# Mutational analysis of a nanobody interface with a bacterial protein

The target is a bacterial endonuclease/exonuclease/phosphatase domain-containing protein, with this sequence: MALHRKVEALLSQKPDIAVVSECARPDILAERGVTDLEACSVLWMGENPHKGLGIFAFNDFTVSRVEPFYPTLRFVLPARIEGPRTFNLLAVWAQNASAGITRKHQSGPLRRALTKYKTFIDSGPTVIGGDWNSNAIWDKPGWRINHMSKVNLLEGMGLYSAYHAFHEEEHGRETIPTHYWRDRRIDGPTYHIDYVFAPLPWLRNTREFEIGTFDDWIGNGLSDHVPLIIDF

The starting binder is a 120-residue nanobody: QVQLQESGGGLVQAGGSLRLSCAASGSIISILGMGWYRQAPGKQRELLASIDDRGDTEYADSVKDRFTISRDNAKNTVYLQINSLKPEDTAVYYCNSIGFLSRNIIMDYWGQGTQVTVSS

Modelled complex:
């Protein structure tokens, strides 16, 4: 019902590139009066036209599909961003959380997707962003497929979490949540499950990193997640 | 537009087998992948198996030893062989395809479903 208001609030931040989970299909957003989209390049995937994964590029940037694309690795969307800076983008909206060494582990489907897209990631500077629906607090001893297995894979490829680089915090010990469980209460359970990974040189040159507040995003009913905003 | 027509469901005794078929028609060149889901009353729809346009397959752990997805490109048809059926496999089985709605929009298409009922 209020999903188009979330997109409007995100776009009011005037991003060059936005990755939006639980995003209505672009034509539905236009019907609901989201006019900022008229001047943007867009790529969207979804099962529900009111709740998909969208990539929006503005200003002199464009977004395009790339090959190979593995559509059955659901809600992991590879893209090429071209413009004043050209790079690869892997947008993520992880759907289920389960833990362990099996395919049901919450890190399993995304971990498998990262392996399938390794050549794409290696082909140039890459940003990976979105809702991973995972955190190291759920890792169990002895599990090989967990949150940290994805982090370690990406760090071996030279990609690091922007939040953890800027706040100098460990995975599983984050002080600022990205998600407010059942968004009814500020004092309810919270989690850190949304990430932006980028090349280390890009993070070293980054001008600012911000994370949205409860009052701006949760308490007013826009979402149960707050945005991560980074200026490379 | 893609249309999907499932067939092959029915009533079967526990331990039996069925072969479900899903014939695709319409804008089939836009199809990037196809899959099978099921939904029992009161439960969420569950992905069982998928196959993409390269022939790569994925299976849910709950069924991977019993179910096999395959494709006949000449007939634009995807099959799900479902073996060693148990009463808990009783559900409506849906064919799904993933493909382009437009150049920038990737969207799911769904069949009407076929009932599979496993008696004890």
């Amino acid at each position: 019902m209020a999903l188009h208001r979330k997109v409007e609030a995100l776009l009011s931040q005037k991003p060059d590139i936005a990755v939006v989970s639980e995003c209505a299909r672009p034509d539905i957003l236009a019907e609901r009066g989201v006019t900022d989209l008229e001047a943007c390049s867009v790529l969207w995937m979804g099962e529900n036209p009111h709740k998909g994964l969208g990539i929006f590029a503005f200003n002199d940037f464009t977004v395009s599909r790339v090959e190979p694309f593995y559509p059955t690795l659901r809600f992991v969307l590879p893209a090429r961003i071209e413009g004043p800076r050209t790079f690869n983008l892997l947008a993520v909206w992880a759907q289920n959380a389960s833990a362990g060494i099996t395919r049901k582990h919450q890190s399993g489907p995304l971990r498998r997707a990262l392996t399938k897209y390794k050549t794409f990631i290696d082909s140039g500077p890459t940003v990976i962003g979105g809702d991973w629906n995972s955190n190291a607090i759920w890792d169990k001893p002895g599990w090989r497929i967990n949150h940290m297995s994805k982090v370690n894979l990406l760090e071996g490829m030279g990609l690091y979490s922007a939040y953890h680089a800027f706040h100098e915090e460990e995975h599983g010990r984050e002080t600022i949540p990205t998600h407010y469980w059942r968004d009814r209460r500020i004092d309810g359970p919270t989690y850190h499950i949304d990430y932006v990974f980028a090349p280390l040189p890009w993070l070293r040159n980054t001008r600012e990193f911000e994370i949205g507040t409860f009052d701006d995003w949760i308490g007013n009913g826009l979402s149960d997640h707050v945005p991560l905003i980074i200026d490379f | 537009q893609v249309q999907l027509q499932e067939s092959g469901g029915g009533l079967v005794q526990a331990g039996g087998s069925l072969r479900l078929s899903c014939a695709a028609s319409g804008s089939i060149i836009s199809i990037l992948g196809m899959g099978w889901y099921r939904q029992a009353p009161g439960k969420q729809r569950e992905l069982l198996a998928s196959i993409d346009d390269r022939g790569d397959t994925e299976y849910a752990d709950s069924v991977k030893d019993r179910f096999t997805i395959s494709r006949d490109n000449a007939k634009n048809t995807v099959y799900l062989q479902i073996n060693s059926l148990k009463p808990e496999d009783t559900a409506v089985y849906y064919c799904n395809s993933i493909g382009f709605l437009s150049r920038n929009i990737i969207m799911d298409y769904w069949g009407q479903g076929t009932q599979v009922t496993v008696s004890s």

The site centres on the target's strand from Val42 to Gly46 and on nearby loop residues, including Glu47, Arg65, Phe69, Pro71, Thr72 and Arg74. The binder's third complementarity-determining region (CDR3) runs along the strand, while CDR1, CDR2 and the framework meet the loops. Numbering is sequential along each chain and follows no antibody scheme. All structures and binding effects are computed rather than measured, and may be mistaken.

## 1. Isoleucine 106 to lysine

Swapped into the baseline, initially the starting design, isoleucine 106 to lysine severely impairs predicted binding. In CDR3, Ile106 forms backbone hydrogen bonds with target Trp44 and Gly46 and rests against Met45 and Phe69. The variant cannot be placed reliably on the target, plausibly because a charge is costly to bury between these nonpolar side chains.

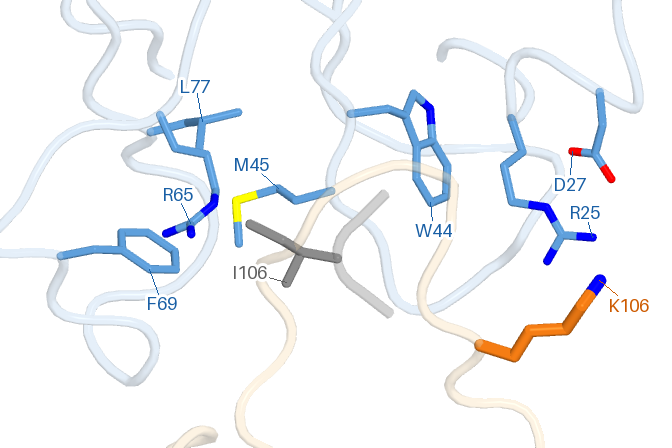
Isoleucine 106 (gray) to lysine (orange), overlaid on the baseline pose, with target residues including Trp44, Met45 and Phe69 in blue. These views use one predicted model apiece and draw its polar contacts as dashes; the text counts only contacts that most of the models share.

## 2. Glycine 33 to tryptophan

The binder with glycine 33 to tryptophan is predicted to be comparable to the baseline. In CDR1, Gly33 only grazes target Pro71, whereas tryptophan covers Pro71 and Thr72. Binder Asn96 gains a hydrogen bond to target Arg74, but binder Arg45, Ser50 and Arg54 lose interactions with target Glu47, Thr72 and Phe69, respectively. Gains and losses may cancel, and the mutation is not retained here.

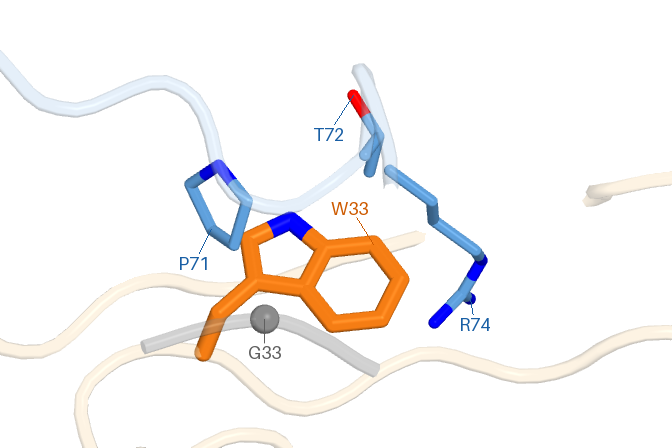
Glycine 33 to tryptophan, beside target Pro71, Thr72 and Arg74.

## 3. Isoleucine 98 to tyrosine

When it comes to isoleucine 98 to tyrosine, predicted binding gets much worse. Ile98 of CDR3 lies against target Pro71 and Arg74, and the variant has no dependable bound arrangement. The larger ring may be difficult to accommodate in this setting. The baseline is unchanged.

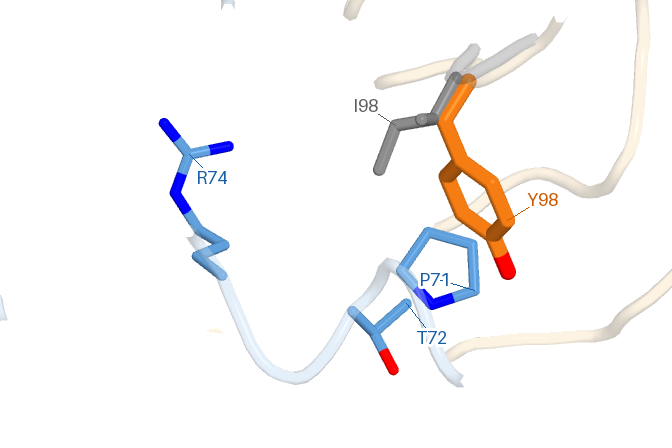
Isoleucine 98 to tyrosine, with target Pro71, Thr72 and Arg74.

## 4. Aspartate 108 to glutamate

Introducing aspartate 108 to glutamate gives no appreciable shift in predicted binding. At this CDR3 position, both acids bond to the backbone of target Gly46, form a salt bridge with Arg74 and sit near the like-charged Glu47. The longer glutamate adds packing against Arg74, while framework Tyr37 and Arg45 lose their bonds to target Arg74 and Glu47. The conserved chemistry probably explains the neutral result, and the baseline keeps aspartate.

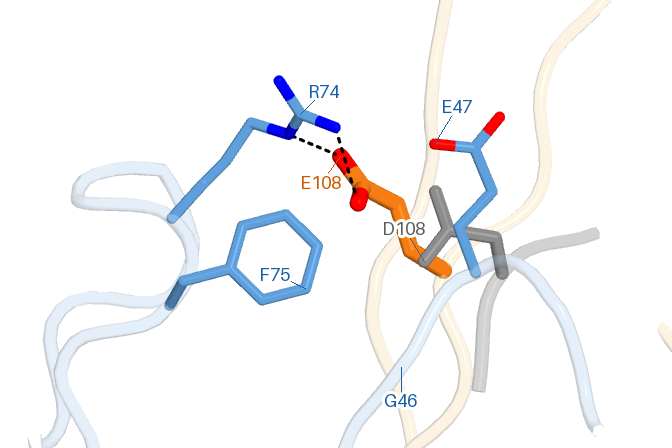
Aspartate 108 to glutamate, near target Gly46, Glu47 and Arg74.

## 5. Mutations at positions 51, 101 and 106

Placed together in the baseline, isoleucine 51 to glycine, leucine 101 to glutamine and isoleucine 106 to leucine greatly impair predicted binding. In CDR2, position 51 loses a marginal contact with target Thr72. In CDR3, Gln101 trades packing on target Arg25 for a hydrogen bond, while Leu106 keeps the isoleucine's contacts and adds target Arg65. The framework bonds from Tyr37 and Arg45 disappear, as in the neutral variant 4.

These contacts explain the decline poorly. Glycine might destabilise the nanobody fold, but no single mutation can be blamed, and none is kept.

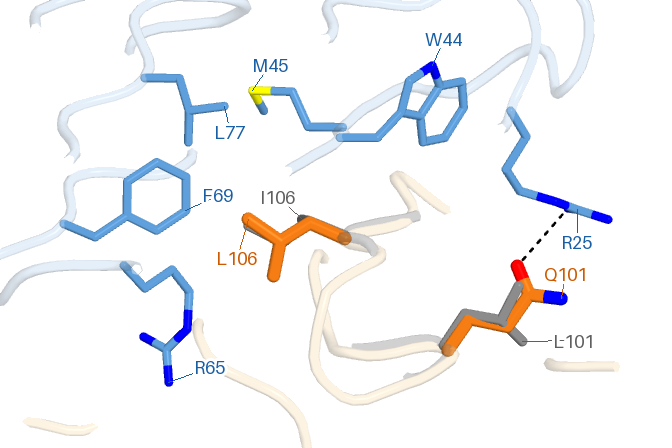
Isoleucine 106 to leucine and leucine 101 to glutamine, with target Arg25, Met45, Arg65 and Phe69.

## 6. Arginine 54 to asparagine

The binder with arginine 54 to asparagine roughly matches the baseline in predicted binding. Arg54 of CDR2 forms a salt bridge with target Glu67, bonds to the Phe69 backbone and leans on Tyr70. The shorter, neutral asparagine merely brushes Phe69 and Tyr70, which suggests that the arginine's interactions bring little net benefit. The baseline stands.

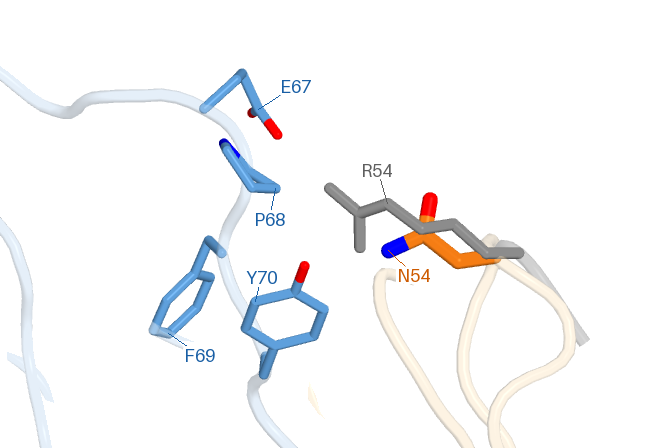
Arginine 54 to asparagine, beside target Glu67, Phe69 and Tyr70.

## 7. Mutations at positions 32, 56 and 103

With leucine 32 to phenylalanine, aspartate 56 to leucine and arginine 103 to leucine, predicted binding gets worse. Phe32 in CDR1 retains target Phe69 but loses Pro71, and Leu56 in CDR2 gives up the salt bridge to target Lys116. Position 103 in CDR3 scarcely reaches target Arg65 either way. Lost packing and charge pairing could both contribute, and the set is discarded.

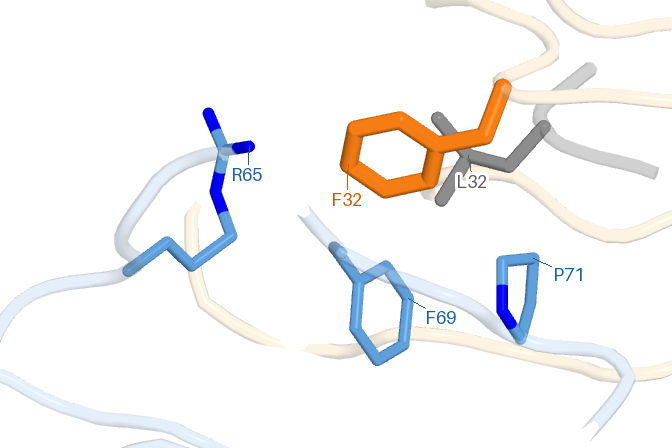
Leucine 32 to phenylalanine, near target Arg65, Phe69 and Pro71.

## 8. Mutations at positions 54, 98 and 103

Introducing arginine 54 to aspartate, isoleucine 98 to tyrosine and arginine 103 to leucine brings a steep decline in predicted binding. No reliable complex emerges. Binder Tyr98 alone has this effect in variant 3 and may suffice here, although binder Asp54 could also repel target Glu67. The baseline is retained.

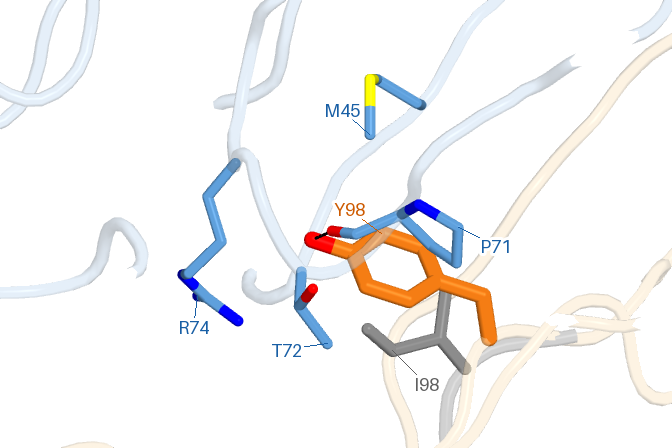
Isoleucine 98 to tyrosine, with target Met45, Pro71, Thr72 and Arg74.

## 9. Mutations at positions 58, 104 and 106

Swapped into the baseline, glutamate 58 to aspartate, asparagine 104 to glycine and isoleucine 106 to proline sharply impair predicted binding. Glu58 of CDR2 originally pairs with target Arg112, while Asn104 and Ile106 of CDR3 bond to the backbone of the target strand. The variant has no trustworthy pose and is dropped. Proline lacks a backbone amide hydrogen and glycine adds flexibility, so disrupted strand pairing is a reasonable inference, though the mutations are not separated.

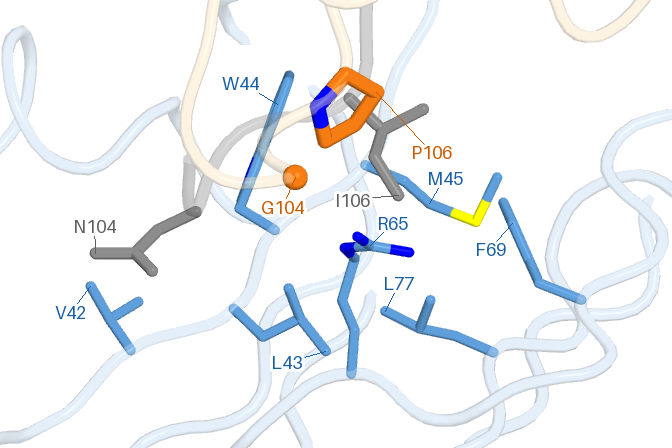
Isoleucine 106 to proline and asparagine 104 to glycine, overlaid on the baseline pose near target Val42, Trp44 and Met45.

## 10. Asparagine 104 to leucine

The binder with asparagine 104 to leucine is predicted to be weaker than the baseline. The backbone bond to target Trp44 survives, but contact with Val42 is lost. A small polar side chain may suit this end of the strand better than a hydrophobic one, and asparagine stays.

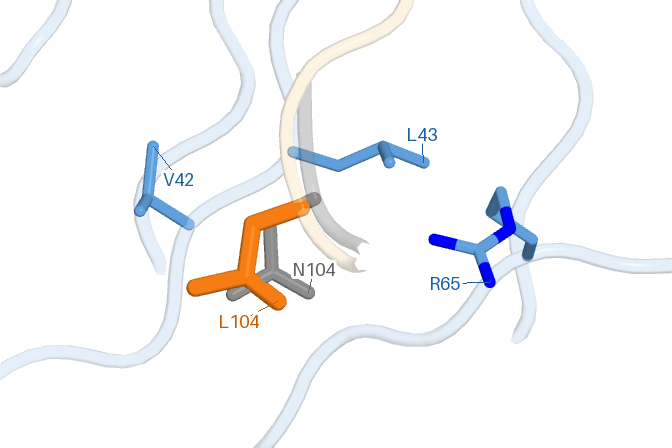
Asparagine 104 to leucine, beside target Val42, Leu43 and Arg65.

## 11. Mutations at positions 33, 103 and 108

When it comes to glycine 33 to tryptophan, arginine 103 to glutamine and aspartate 108 to glutamate, predicted binding gets better. Binder Trp33 again covers target Pro71 and Thr72, and binder Glu108 adds packing to its salt bridge with target Arg74. Binder Gln103, like the arginine, hardly meets target Arg65. The pose shifts, with the same surrounding gains and losses as in variant 2, including the new bond from binder Asn96 to target Arg74.

The mutations at 33 and 108 are each neutral alone, and Gln103 is not tested alone. The benefit may reflect their combination or the removal of a positive charge near target Arg65. All three enter the new baseline.

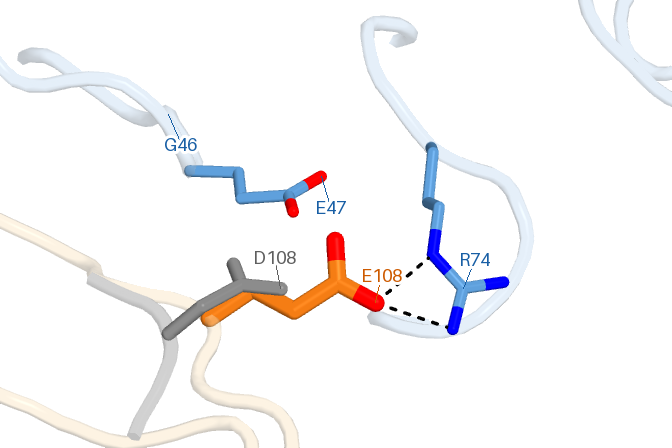
Aspartate 108 to glutamate, with target Gly46, Glu47 and Arg74.

## 12. Isoleucine 106 to tryptophan

Introducing isoleucine 106 to tryptophan gives a decline in predicted binding from the new baseline. Tryptophan preserves the backbone bonds and the contacts with target Met45 and Phe69, and also reaches Leu43, Arg65 and Leu77. Neighbouring binder Ile105, however, loses target Pro26. The bulky ring may strain the fit of CDR3 despite touching more of the target, and isoleucine is kept.

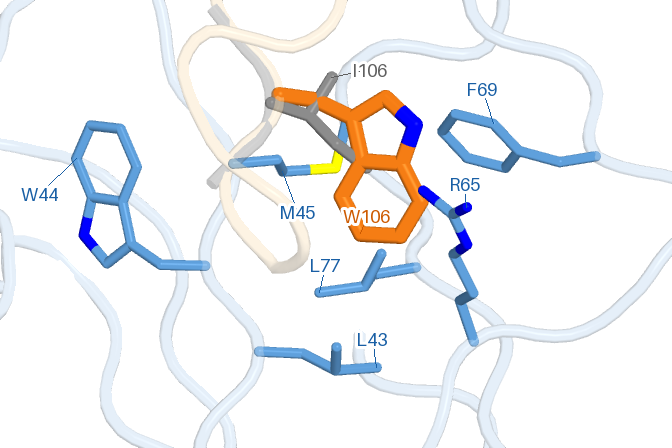
Isoleucine 106 to tryptophan, among target Leu43, Met45, Arg65, Phe69 and Leu77.

## 13. Mutations at positions 96, 104 and 105

Placed in the baseline's CDR3, asparagine 96 to isoleucine, asparagine 104 to leucine and isoleucine 105 to phenylalanine severely impair predicted binding. Binder Ile96 loses the hydrogen bond to target Arg74, as does framework Tyr37, and binder Met107 loses target Gly46 and Glu47. Binder Leu104 keeps its backbone bond, while Phe105 retains target Arg25, Pro26 and Trp44 and adds Asp27. Weaker polar support for Arg74 may compound the cost of Leu104 seen earlier. The set is rejected.

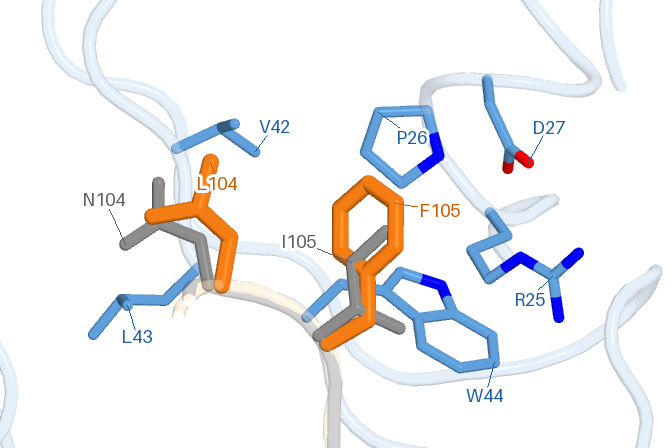
Isoleucine 105 to phenylalanine and asparagine 104 to leucine, with target Arg25, Pro26, Asp27, Val42 and Trp44.

## 14. Mutations at positions 32, 96 and 98

The binder with leucine 32 to isoleucine, asparagine 96 to threonine and isoleucine 98 to tyrosine is predicted to be weaker than the baseline. Binder Ile32 loses target Phe69, Thr96 loses target Arg74, and the losses at binder Tyr37 and Met107 recur. Here Tyr98 does find a place, keeping contact with target Pro71 and bonding to its backbone, so its fit appears to depend on its neighbours. The lost contacts may outweigh that bond, and the baseline stands.

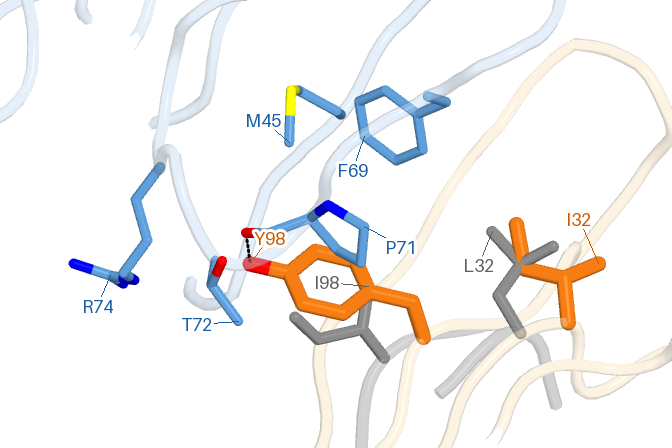
Isoleucine 98 to tyrosine and leucine 32 to isoleucine, near target Phe69, Pro71 and Arg74.

## 15. Phenylalanine 100 to leucine

Swapped into the baseline, phenylalanine 100 to leucine boosts predicted binding. Both residues rest against target Arg65 from CDR3. With leucine, binder Asn104 gains a hydrogen bond to the backbone of target Val42 and contact with Leu43, and binder Ile106 reaches Arg65. The smaller side chain probably lets the loop settle closer to the strand. The mutation is retained.

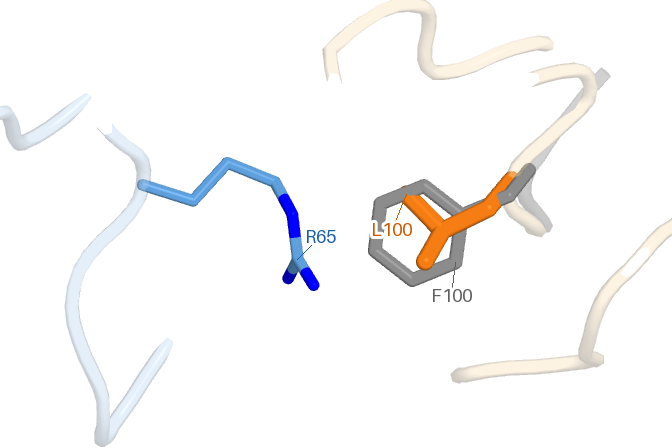
Phenylalanine 100 to leucine, beside target Arg65.

## The final design and the target's preferences

The best predicted design is variant 15, which improves on the start and carries Trp33, Leu100, Gln103 and Glu108. Its interface is modelled with moderate confidence.

Final sequence: QVQLQESGGGLVQAGGSLRLSCAASGSIISILWMGWYRQAPGKQRELLASIDDRGDTEYADSVKDRFTISRDNAKNTVYLQINSLKPEDTAVYYCNSIGLLSQNIIMEYWGQGTQVTVSS

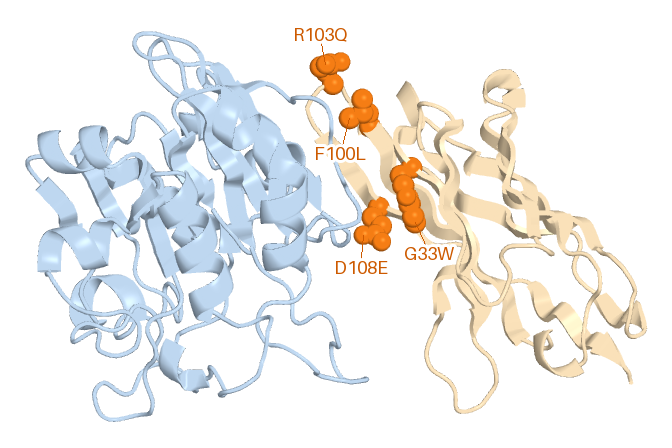
The final complex, with the target in pale blue, the binder in pale orange and the mutated side chains as orange spheres.

The predictions favour a CDR3 whose backbone pairs with target Trp44 and Gly46 through positions 104, 106 and 108. Within this loop they favour a small polar asparagine at 104, a medium hydrophobic isoleucine at 106 against target Met45 and Phe69, and leucine over phenylalanine at 100. Target Arg74 appears well served by an acid at binder position 108 and a hydrogen-bonding asparagine at 96. Target Pro71 and Thr72 accept nonpolar packing from binder Ile98 and Trp33, although the tryptophan accompanies a gain only alongside Gln103 and Glu108. Binder Arg54 seems to matter less than its contacts suggest.

The predictions disfavour lysine or tryptophan at 106, leucine at 104 and tyrosine at 98. Less directly, the combined variants argue against proline or glycine in the paired strand and against replacing Leu32 or Asn96.